# Design review: an antibody Fv against a *Spiroplasma* sugar-phosphate isomerase

The target is a RpiB/LacA/LacB family sugar-phosphate isomerase from an unclassified *Spiroplasma*; the sequence may be one domain of it. These enzymes interconvert phosphorylated sugars.

Target sequence: MKIAIGALNVSKEYYEELVKFIEKELKLTVSSKFVDENIVKVNKKINSLLENKFVDLAVMIEPFGIASFMIGSKNKNVICAPACDELTAKMTKRHNNSNLLIIASAITGLEMAKQISKNFLTTPYDGGRHQVRVDMLKSLLEGE

The site joins a helix around Glu23, the loop and strand from Thr29 to Lys33, a second helix running from Lys41 to Leu49, and Phe54 in a nearby loop. It is rich in lysine, with Glu23 as an acidic spot and Leu49 and Phe54 as greasy ones.

The binder is an antibody Fv. H: marks its heavy chain and L: its light chain; residues without a prefix belong to the target. Numbering is sequential along each chain shown.

Starting binder, VH then VL: VH: EVQLEQSGAELMKPGASVKISCKATGYSITDYYMEWIKQRPGHSLEWIGEISLRRGYIYYNEKVKGKVTFTADASSNTAYMQLSSLTSEDSAVYYCARGDNPLEYWGQGTTLTVSS VL: DIELTQSPATLSVTPGDSVSLSCRASQSIFDDLHWYQQKSHESPRLLIKYTSQLMSGIPSRFSGSGSGTDFTLSINSVETEDFGVYFCQQSLVKPYTFGGGTKLDIK

Folding the sequences together gives this model.
Amino acid sequence: MKIAIGALNVSKEYYEELVKFIEKELKLTVSSKFVDENIVKVNKKINSLLENKFVDLAVMIEPFGIASFMIGSKNKNVICAPACDELTAKMTKRHNNSNLLIIASAITGLEMAKQISKNFLTTPYDGGRHQVRVDMLKSLLEGE
Amino acid sequence: EVQLEQSGAELMKPGASVKISCKATGYSITDYYMEWIKQRPGHSLEWIGEISLRRGYIYYNEKVKGKVTFTADASSNTAYMQLSSLTSEDSAVYYCARGDNPLEYWGQGTTLTVSS
Amino acid sequence: DIELTQSPATLSVTPGDSVSLSCRASQSIFDDLHWYQQKSHESPRLLIKYTSQLMSGIPSRFSGSGSGTDFTLSINSVETEDFGVYFCQQSLVKPYTFGGGTKLDIK
Repeated sequence: MKIAIGALNVSKEYYEELVKFIEKELKLTVSSKFVDENIVKVNKKINSLLENKFVDLAVMIEPFGIASFMIGSKNKNVICAPACDELTAKMTKRHNNSNLLIIASAITGLEMAKQISKNFLTTPYDGGRHQVRVDMLKSLLEGE
Repeated sequence: EVQLEQSGAELMKPGASVKISCKATGYSITDYYMEWIKQRPGHSLEWIGEISLRRGYIYYNEKVKGKVTFTADASSNTAYMQLSSLTSEDSAVYYCARGDNPLEYWGQGTTLTVSS
Repeated sequence: DIELTQSPATLSVTPGDSVSLSCRASQSIFDDLHWYQQKSHESPRLLIKYTSQLMSGIPSRFSGSGSGTDFTLSINSVETEDFGVYFCQQSLVKPYTFGGGTKLDIK
């Protein structure tokens, strides 16, 4: 499993602690890491990495999460999860096959973000009946 | 002033192991990733991988998995790359570099020659 | 892995000529493309980071341009100290990769 993690400059210290947790405690490989001041550029990189399957999952860290959600929602290959708690992070992965986690660093405390990331990154997708809904959501972008 | 000083050239026989050192001055190796790069004669640069003591993190390029081992010693401010089971394909110049923004600071290189 | 293809492999010029060296990526790497110069028996030297950001101490005759998959290193009025091999490198995703190099030779 390959992971990308991106952040805005204003969230850099929060990002560094979360990357450390993911690499050190979860022992997961982070194949792409970047911090930039341009939110559109960071999210385009994340979306491109997911779309081209260079990474399986991604995490985006920014103060409020709204712009990243709006950008990711325009890409049919990206299923955004703006999660604020550990249960929501688990369920979005199980039920929606989410591949992009968005963490609002100004709202969510770092210890909660670690738990959110753990649940998102380690919980498998359930598939089955949920795939019907996922396919319908993708069809909205394609005009189906 | 950031500087990376590597150990001297090595002449080795096939099947042996060698350990190349990279001593940092001007910063603490615990604060940054240390990158390792291979360059065979007539070939381009090949990224071998990286180590971070702070993050407890090591990444090896799949092309060198099982060939190389990274270690580091914070007390001597020195990073190490060990190559095992040497073959003629391992004859190259090996560089350490600090992966801060991209590879701005390079060691002087360590020439490894593996021959009969 | 992202492949970087540099062209030409060798470029022979006279001092004073202006040249362009090409680097093409197998997929978009945005602006995460860096240029290095390596002179004989030396370690690589970072010239340009993130496509176009000239490093401190590098002469202004060097410039970088491009985006996505197509990148160019330009040298305006080549000087004798500029001969050597030039490498591009991507840092978008691990494993980081280098181009095959372009050798800049005196004609």

At the start, H:Tyr33 hydrogen-bonds to Glu23 and Lys33, while L:Asp31 and L:Asp32 form salt bridges with Lys41 and Lys45. L:Phe30 sits against Lys44, Lys45 and Ser48, and L:Val93 reaches Leu49 and Phe54. The structures are predictions, and the changes in binding are a computational model's estimates, not laboratory measurements.

## 1. H:S28N with H:D100E

The mutant carrying H:S28N (CDR-H1) and H:D100E (CDR-H3) is predicted to bind the target more tightly than the starting design, and becomes the template. Neither original residue holds a steady contact, and H:Asn28 still has none. H:Glu100, however, forms a salt bridge with Lys33. The longer acidic side chain may simply reach the lysine better. L:Lys94 also gains a hydrogen bond to the backbone of Val30.

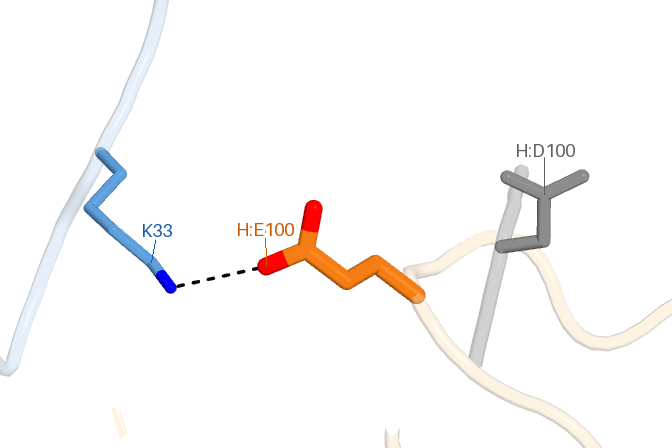
Close-up of H:D100E near target Lys33, with the old side chain in gray, the new one in orange and the target residue in blue. In every panel, a dashed line is a polar contact in that particular model; the description keeps to bonds found in a majority of the models.

## 2. L:F30I with L:D32Y

The model suggests that L:F30I and L:D32Y, both in CDR-L1, leave affinity for the target far lower than before, so the template stays. In the template, L:Phe30 lies against Lys44, Lys45 and Ser48, and L:Asp32 pairs with Lys45. The mutant has no reliably predicted placement, so its new contacts cannot be read. Losing the acid beside Lys45 is a plausible contributor, but the pair does not separate the two changes.

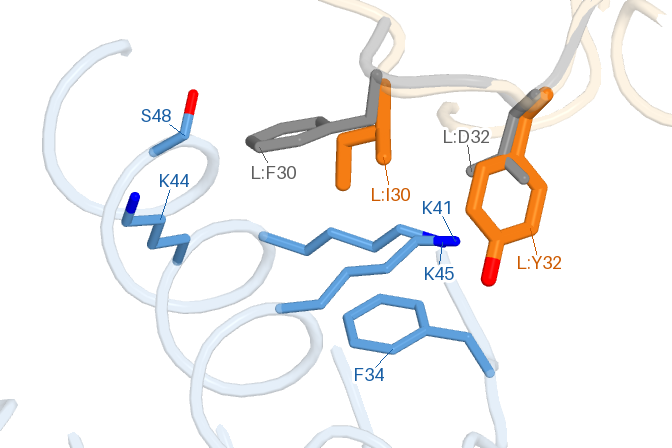
Close-up of L:F30I and L:D32Y, with the mutant laid onto the earlier pose near target Lys44, Lys45 and Ser48.

## 3. H:Y33K with H:Y57R

Under H:Y33K (CDR-H1) and H:Y57R (CDR-H2), the interface is predicted to become weaker, and the template is kept. H:Tyr33 had hydrogen bonds to Glu23 and Lys33; H:Lys33 loses both and sits near Lys33 of the target, positive beside positive. H:Arg57 keeps the contact with Glu23 and adds Lys27, including a hydrogen bond to its backbone. H:Arg55 also gains contact with Lys20. The clash of like charges may outweigh these gains.

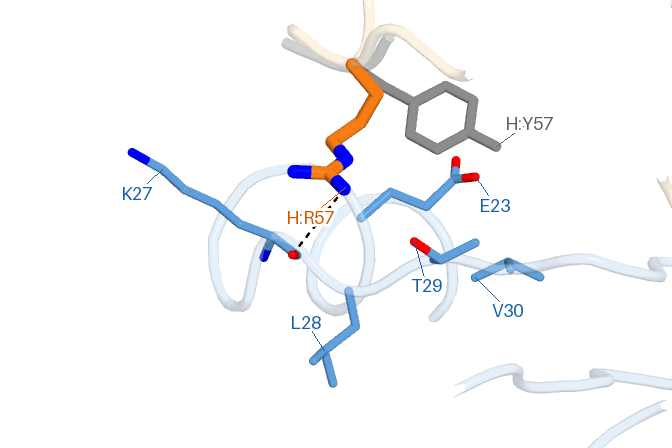
Close-up of H:Y57R near target Glu23, Lys27 and Thr29.

## 4. L:D31M with L:K94S

The mutant with L:D31M (CDR-L1) and L:K94S (CDR-L3) is predicted to bind far less tightly than the template, which stands. L:Asp31 pairs with Lys41. L:Lys94 reaches the backbone of Val30 with its side chain, shares a backbone-to-backbone hydrogen bond with Ser31 and lies close to Lys33. The mutant's placement is too uncertain to show what replaces these contacts. Methionine cannot offer the negative charge that Lys41 had, which may matter here.

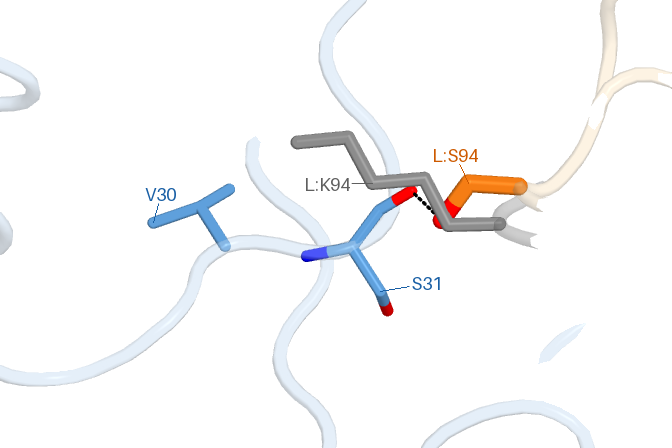
Close-up of L:K94S near target Val30 and Ser31.

## 5. H:G56E with L:T51V

The model suggests that H:G56E (CDR-H2) and L:T51V (CDR-L2) leave affinity for the target higher than before, and this mutant is the new template. H:Gly56 touches nothing steadily, whereas H:Glu56 lies against Lys24 and forms salt bridges with Lys24 and Lys27. L:51 has no steady contact before or after. H:Arg55 now also meets Lys20. An acid facing two lysines is a likely source of the predicted gain, though L:T51V was not tested apart.

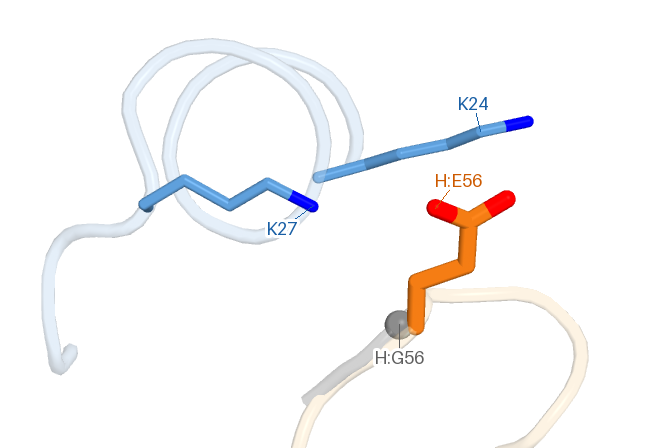
Close-up of H:G56E near target Lys24 and Lys27.

## 6. H:R55K with L:V93T

Under H:R55K (CDR-H2) and L:V93T (CDR-L3), the interface is predicted to become weaker, and the template stays. H:Lys55 repeats the contacts of H:Arg55: Lys20, a salt bridge with Glu23, and an unfavorable nearness to Lys33. L:Thr93 keeps Leu49 and Phe54 but trades its packing on Ser31 and Ser32 for a hydrogen bond to Ser32, while L:Leu92 gains Phe34. The more polar threonine may suit the greasy neighbors less well, but the contacts do not settle the matter.

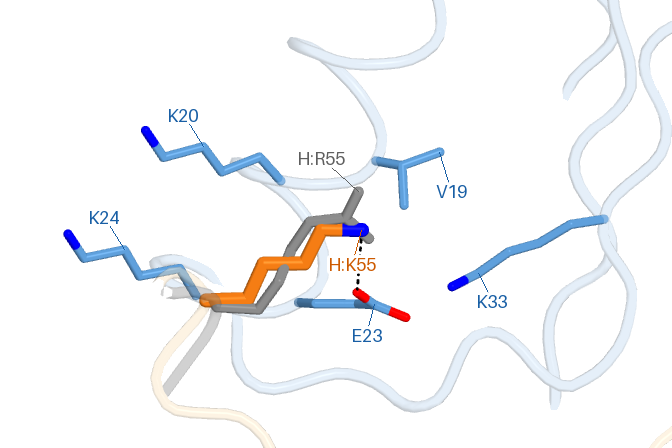
Close-up of H:R55K near target Lys20, Glu23 and Lys33.

## 7. L:F30Y with L:D32S

The mutant with L:F30Y and L:D32S, both in CDR-L1, is predicted to bind far less tightly than the template, which is retained. L:Phe30 had rested on Lys44, Lys45 and Ser48, and L:Asp32 had paired with Lys45. No dependable placement is predicted for the replacements. Serine is neutral and cannot restore the salt bridge, a possible reason for the drop; the tyrosine's share is unknown.

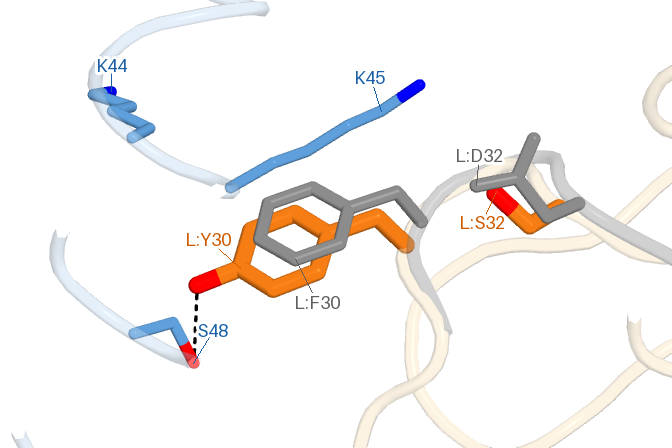
Close-up of L:F30Y and L:D32S near target Lys44, Lys45 and Ser48.

## 8. H:Y57F with H:E100L

The model suggests that H:Y57F (CDR-H2) and H:E100L (CDR-H3) leave affinity for the target far lower than before, so the template does not change. H:Phe57 still lies against Glu23, as H:Tyr57 did. H:Leu100 has no steady contact, ending the salt bridge between H:Glu100 and Lys33, and H:Arg55 loses Lys20. The lost charge pairing is the clearest candidate cause, although the two changes were made together.

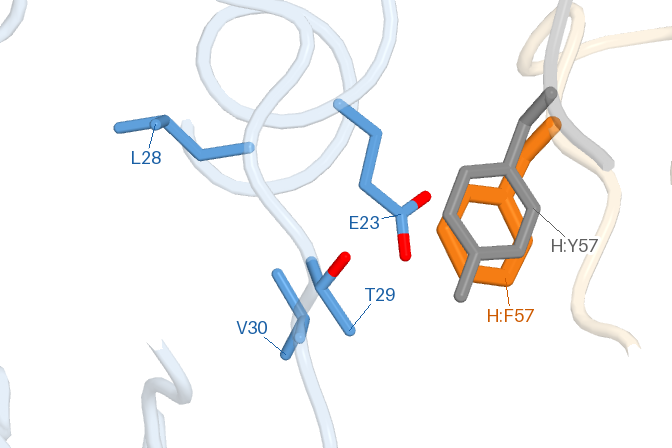
Close-up of H:Y57F near target Glu23 and Thr29.

## 9. H:R55N with H:N101H

Under H:R55N (CDR-H2) and H:N101H (CDR-H3), the interface is predicted to become stronger, and this mutant takes over as the template. H:Asn55 still meets Lys20 and Glu23, with a hydrogen bond to Glu23 replacing the salt bridge, and the positive charge near Lys33 is gone. Neighboring H:Arg54 gains a salt bridge with Glu17, though it also nears Lys20, and H:Tyr57 gains Thr29. H:101 has no steady contact either way. Relief from like charge may help.

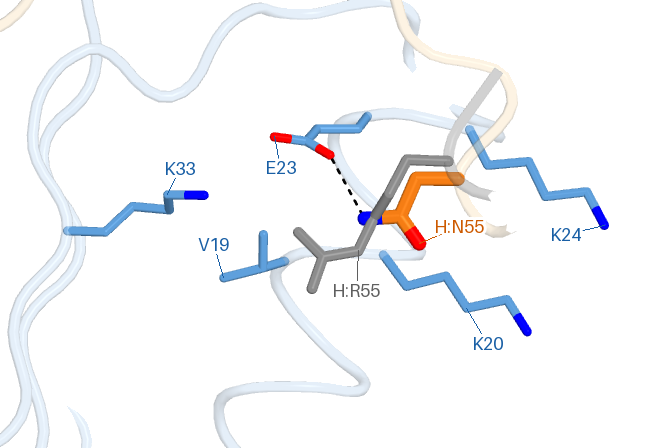
Close-up of H:R55N near target Lys20, Glu23 and Lys33.

## 10. L:F30Y with L:K94R

The mutant with L:F30Y (CDR-L1) and L:K94R (CDR-L3) is predicted to bind far less tightly than the template, which remains in place. L:Tyr30 keeps Lys45 and Ser48 and exchanges packing on Lys44 for a hydrogen bond to that residue's backbone. L:Arg94 reproduces every contact of L:Lys94, including the nearness to Lys33. These contacts do not explain so large a predicted loss.

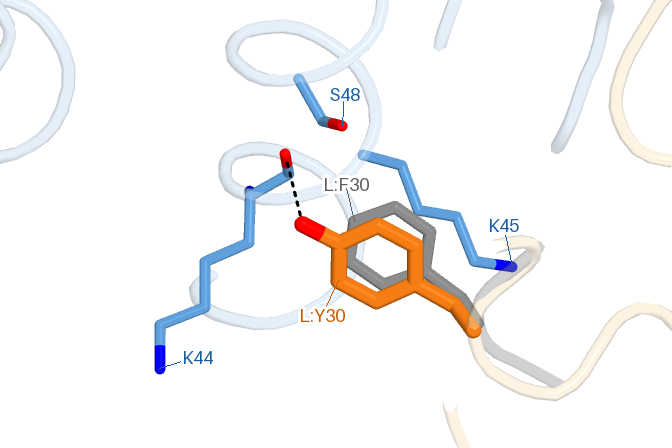
Close-up of L:F30Y near target Lys44, Lys45 and Ser48.

## 11. H:Y33F with L:D32N

The model suggests that H:Y33F (CDR-H1) and L:D32N (CDR-L1) leave affinity for the target far lower than before, and the template holds. H:Tyr33 hydrogen-bonds to Glu23 and Lys33 and lies against Glu23; H:Phe33 makes only slight contact with either. L:Asn32 likewise has just a faint contact with Lys45 where L:Asp32 had a salt bridge. The mutant gives up a hydroxyl and a negative charge, and either loss could contribute.

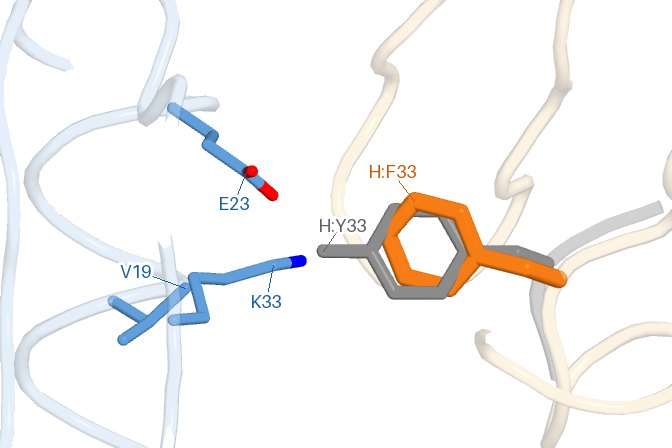
Close-up of H:Y33F near target Glu23 and Lys33.

## 12. H:E100S with L:F30Y

Under H:E100S (CDR-H3) and L:F30Y (CDR-L1), the interface is predicted to become far weaker, and the template is unchanged. H:Ser100 has no steady contact, so the salt bridge to Lys33 disappears. L:Tyr30 retains Lys44, Lys45 and Ser48 and adds a hydrogen bond to Ser48. The missing acid at H:100 is the visible loss and a reasonable partial explanation.

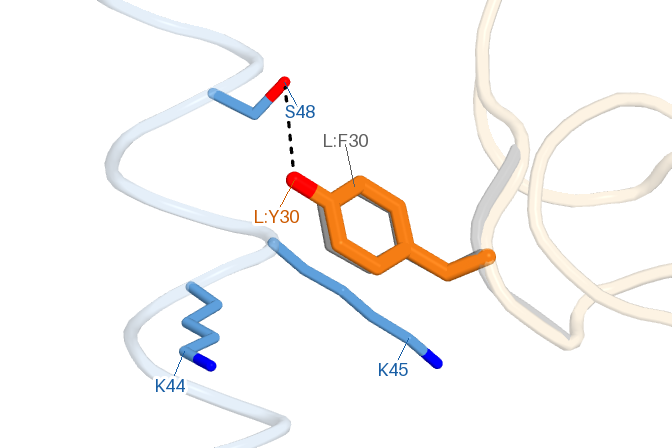
Close-up of L:F30Y near target Lys44, Lys45 and Ser48.

## 13. H:Y59L with L:D32S

The mutant with H:Y59L (CDR-H2) and L:D32S (CDR-L1) is predicted to bind far less tightly than the template, which carries on. H:Leu59 rests on Thr29 just as H:Tyr59 did. L:Ser32 has only a marginal contact with Lys45, where L:Asp32 formed a salt bridge. Loss of that charge pairing probably contributes, though the cost of removing the tyrosine remains unknown.

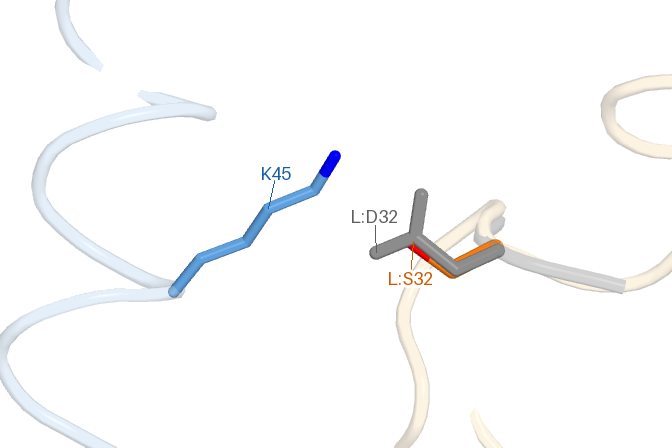
Close-up of L:D32S near target Lys45.

## 14. L:F30Y with L:L92S

The model suggests that L:F30Y (CDR-L1) and L:L92S (CDR-L3) leave affinity for the target far lower than before, and the template stays. L:Phe30 covers Lys44, Lys45 and Ser48. L:Leu92 lies against Leu49, while its backbone hydrogen-bonds to Ser32. The mutant cannot be placed with confidence. Serine is smaller and more polar than leucine, so weaker cover over Leu49 is one possible reason.

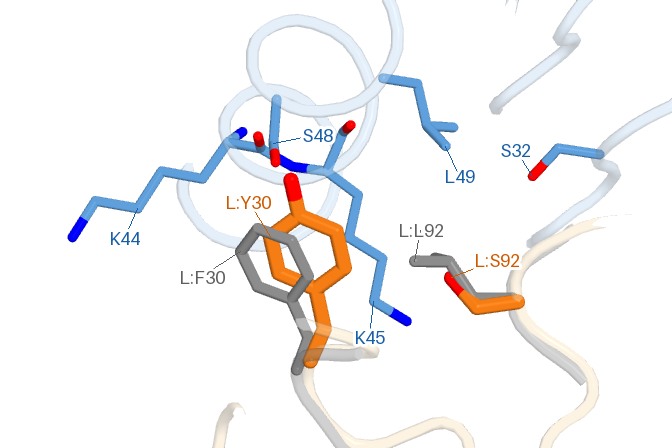
Close-up of L:F30Y and L:L92S, with the mutant laid onto the earlier pose near target Lys44, Ser48 and Leu49.

## The final design

The best design is the mutant from trial 9, carrying H:S28N, H:R55N, H:G56E, H:D100E, H:N101H and L:T51V. It is predicted to bind far better than the starting design, with a confidently modelled interface.

Final binder, VH then VL: VH: EVQLEQSGAELMKPGASVKISCKATGYNITDYYMEWIKQRPGHSLEWIGEISLRNEYIYYNEKVKGKVTFTADASSNTAYMQLSSLTSEDSAVYYCARGEHPLEYWGQGTTLTVSS VL: DIELTQSPATLSVTPGDSVSLSCRASQSIFDDLHWYQQKSHESPRLLIKYVSQLMSGIPSRFSGSGSGTDFTLSINSVETEDFGVYFCQQSLVKPYTFGGGTKLDIK

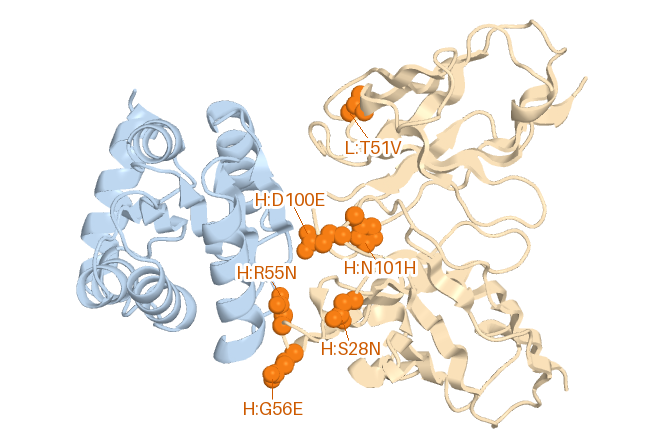
The whole final complex, with the target in pale blue, the binder in pale orange and the side chains that differ from the start as orange spheres.

## What this target wants from a binder

The predictions favor acids facing the lysines: H:Glu100 toward Lys33, H:Glu56 toward Lys24, L:Asp31 toward Lys41 and Lys45, and L:Asp32 toward Lys45. Every mutant that removes an acid from H:100, L:31 or L:32 is predicted to be far worse, though always alongside a second change.

Around Glu23, they favor a tyrosine at H:33, able to hydrogen-bond; lysine and phenylalanine there both appear in weaker mutants. Asparagine at H:55 appears in the best design, while lysine does not improve on arginine. Tyrosine at H:57 is the safer choice, since arginine and phenylalanine both accompany losses.

On the light chain, keep phenylalanine at L:30. Isoleucine and, repeatedly, tyrosine appear only in far weaker mutants, even when tyrosine's modelled contacts look sound. L:Leu92 and L:Val93 supply greasy cover near Leu49 and Phe54, and the more polar replacements tried there come with predicted losses. L:Lys94 is also best kept, despite lying near Lys33.

Avoid adding positive charge beside Lys33 without a compensating partner, and avoid neutralizing the acids. Because the changes came in pairs, single changes at H:59, L:30 and L:94 would teach the most next.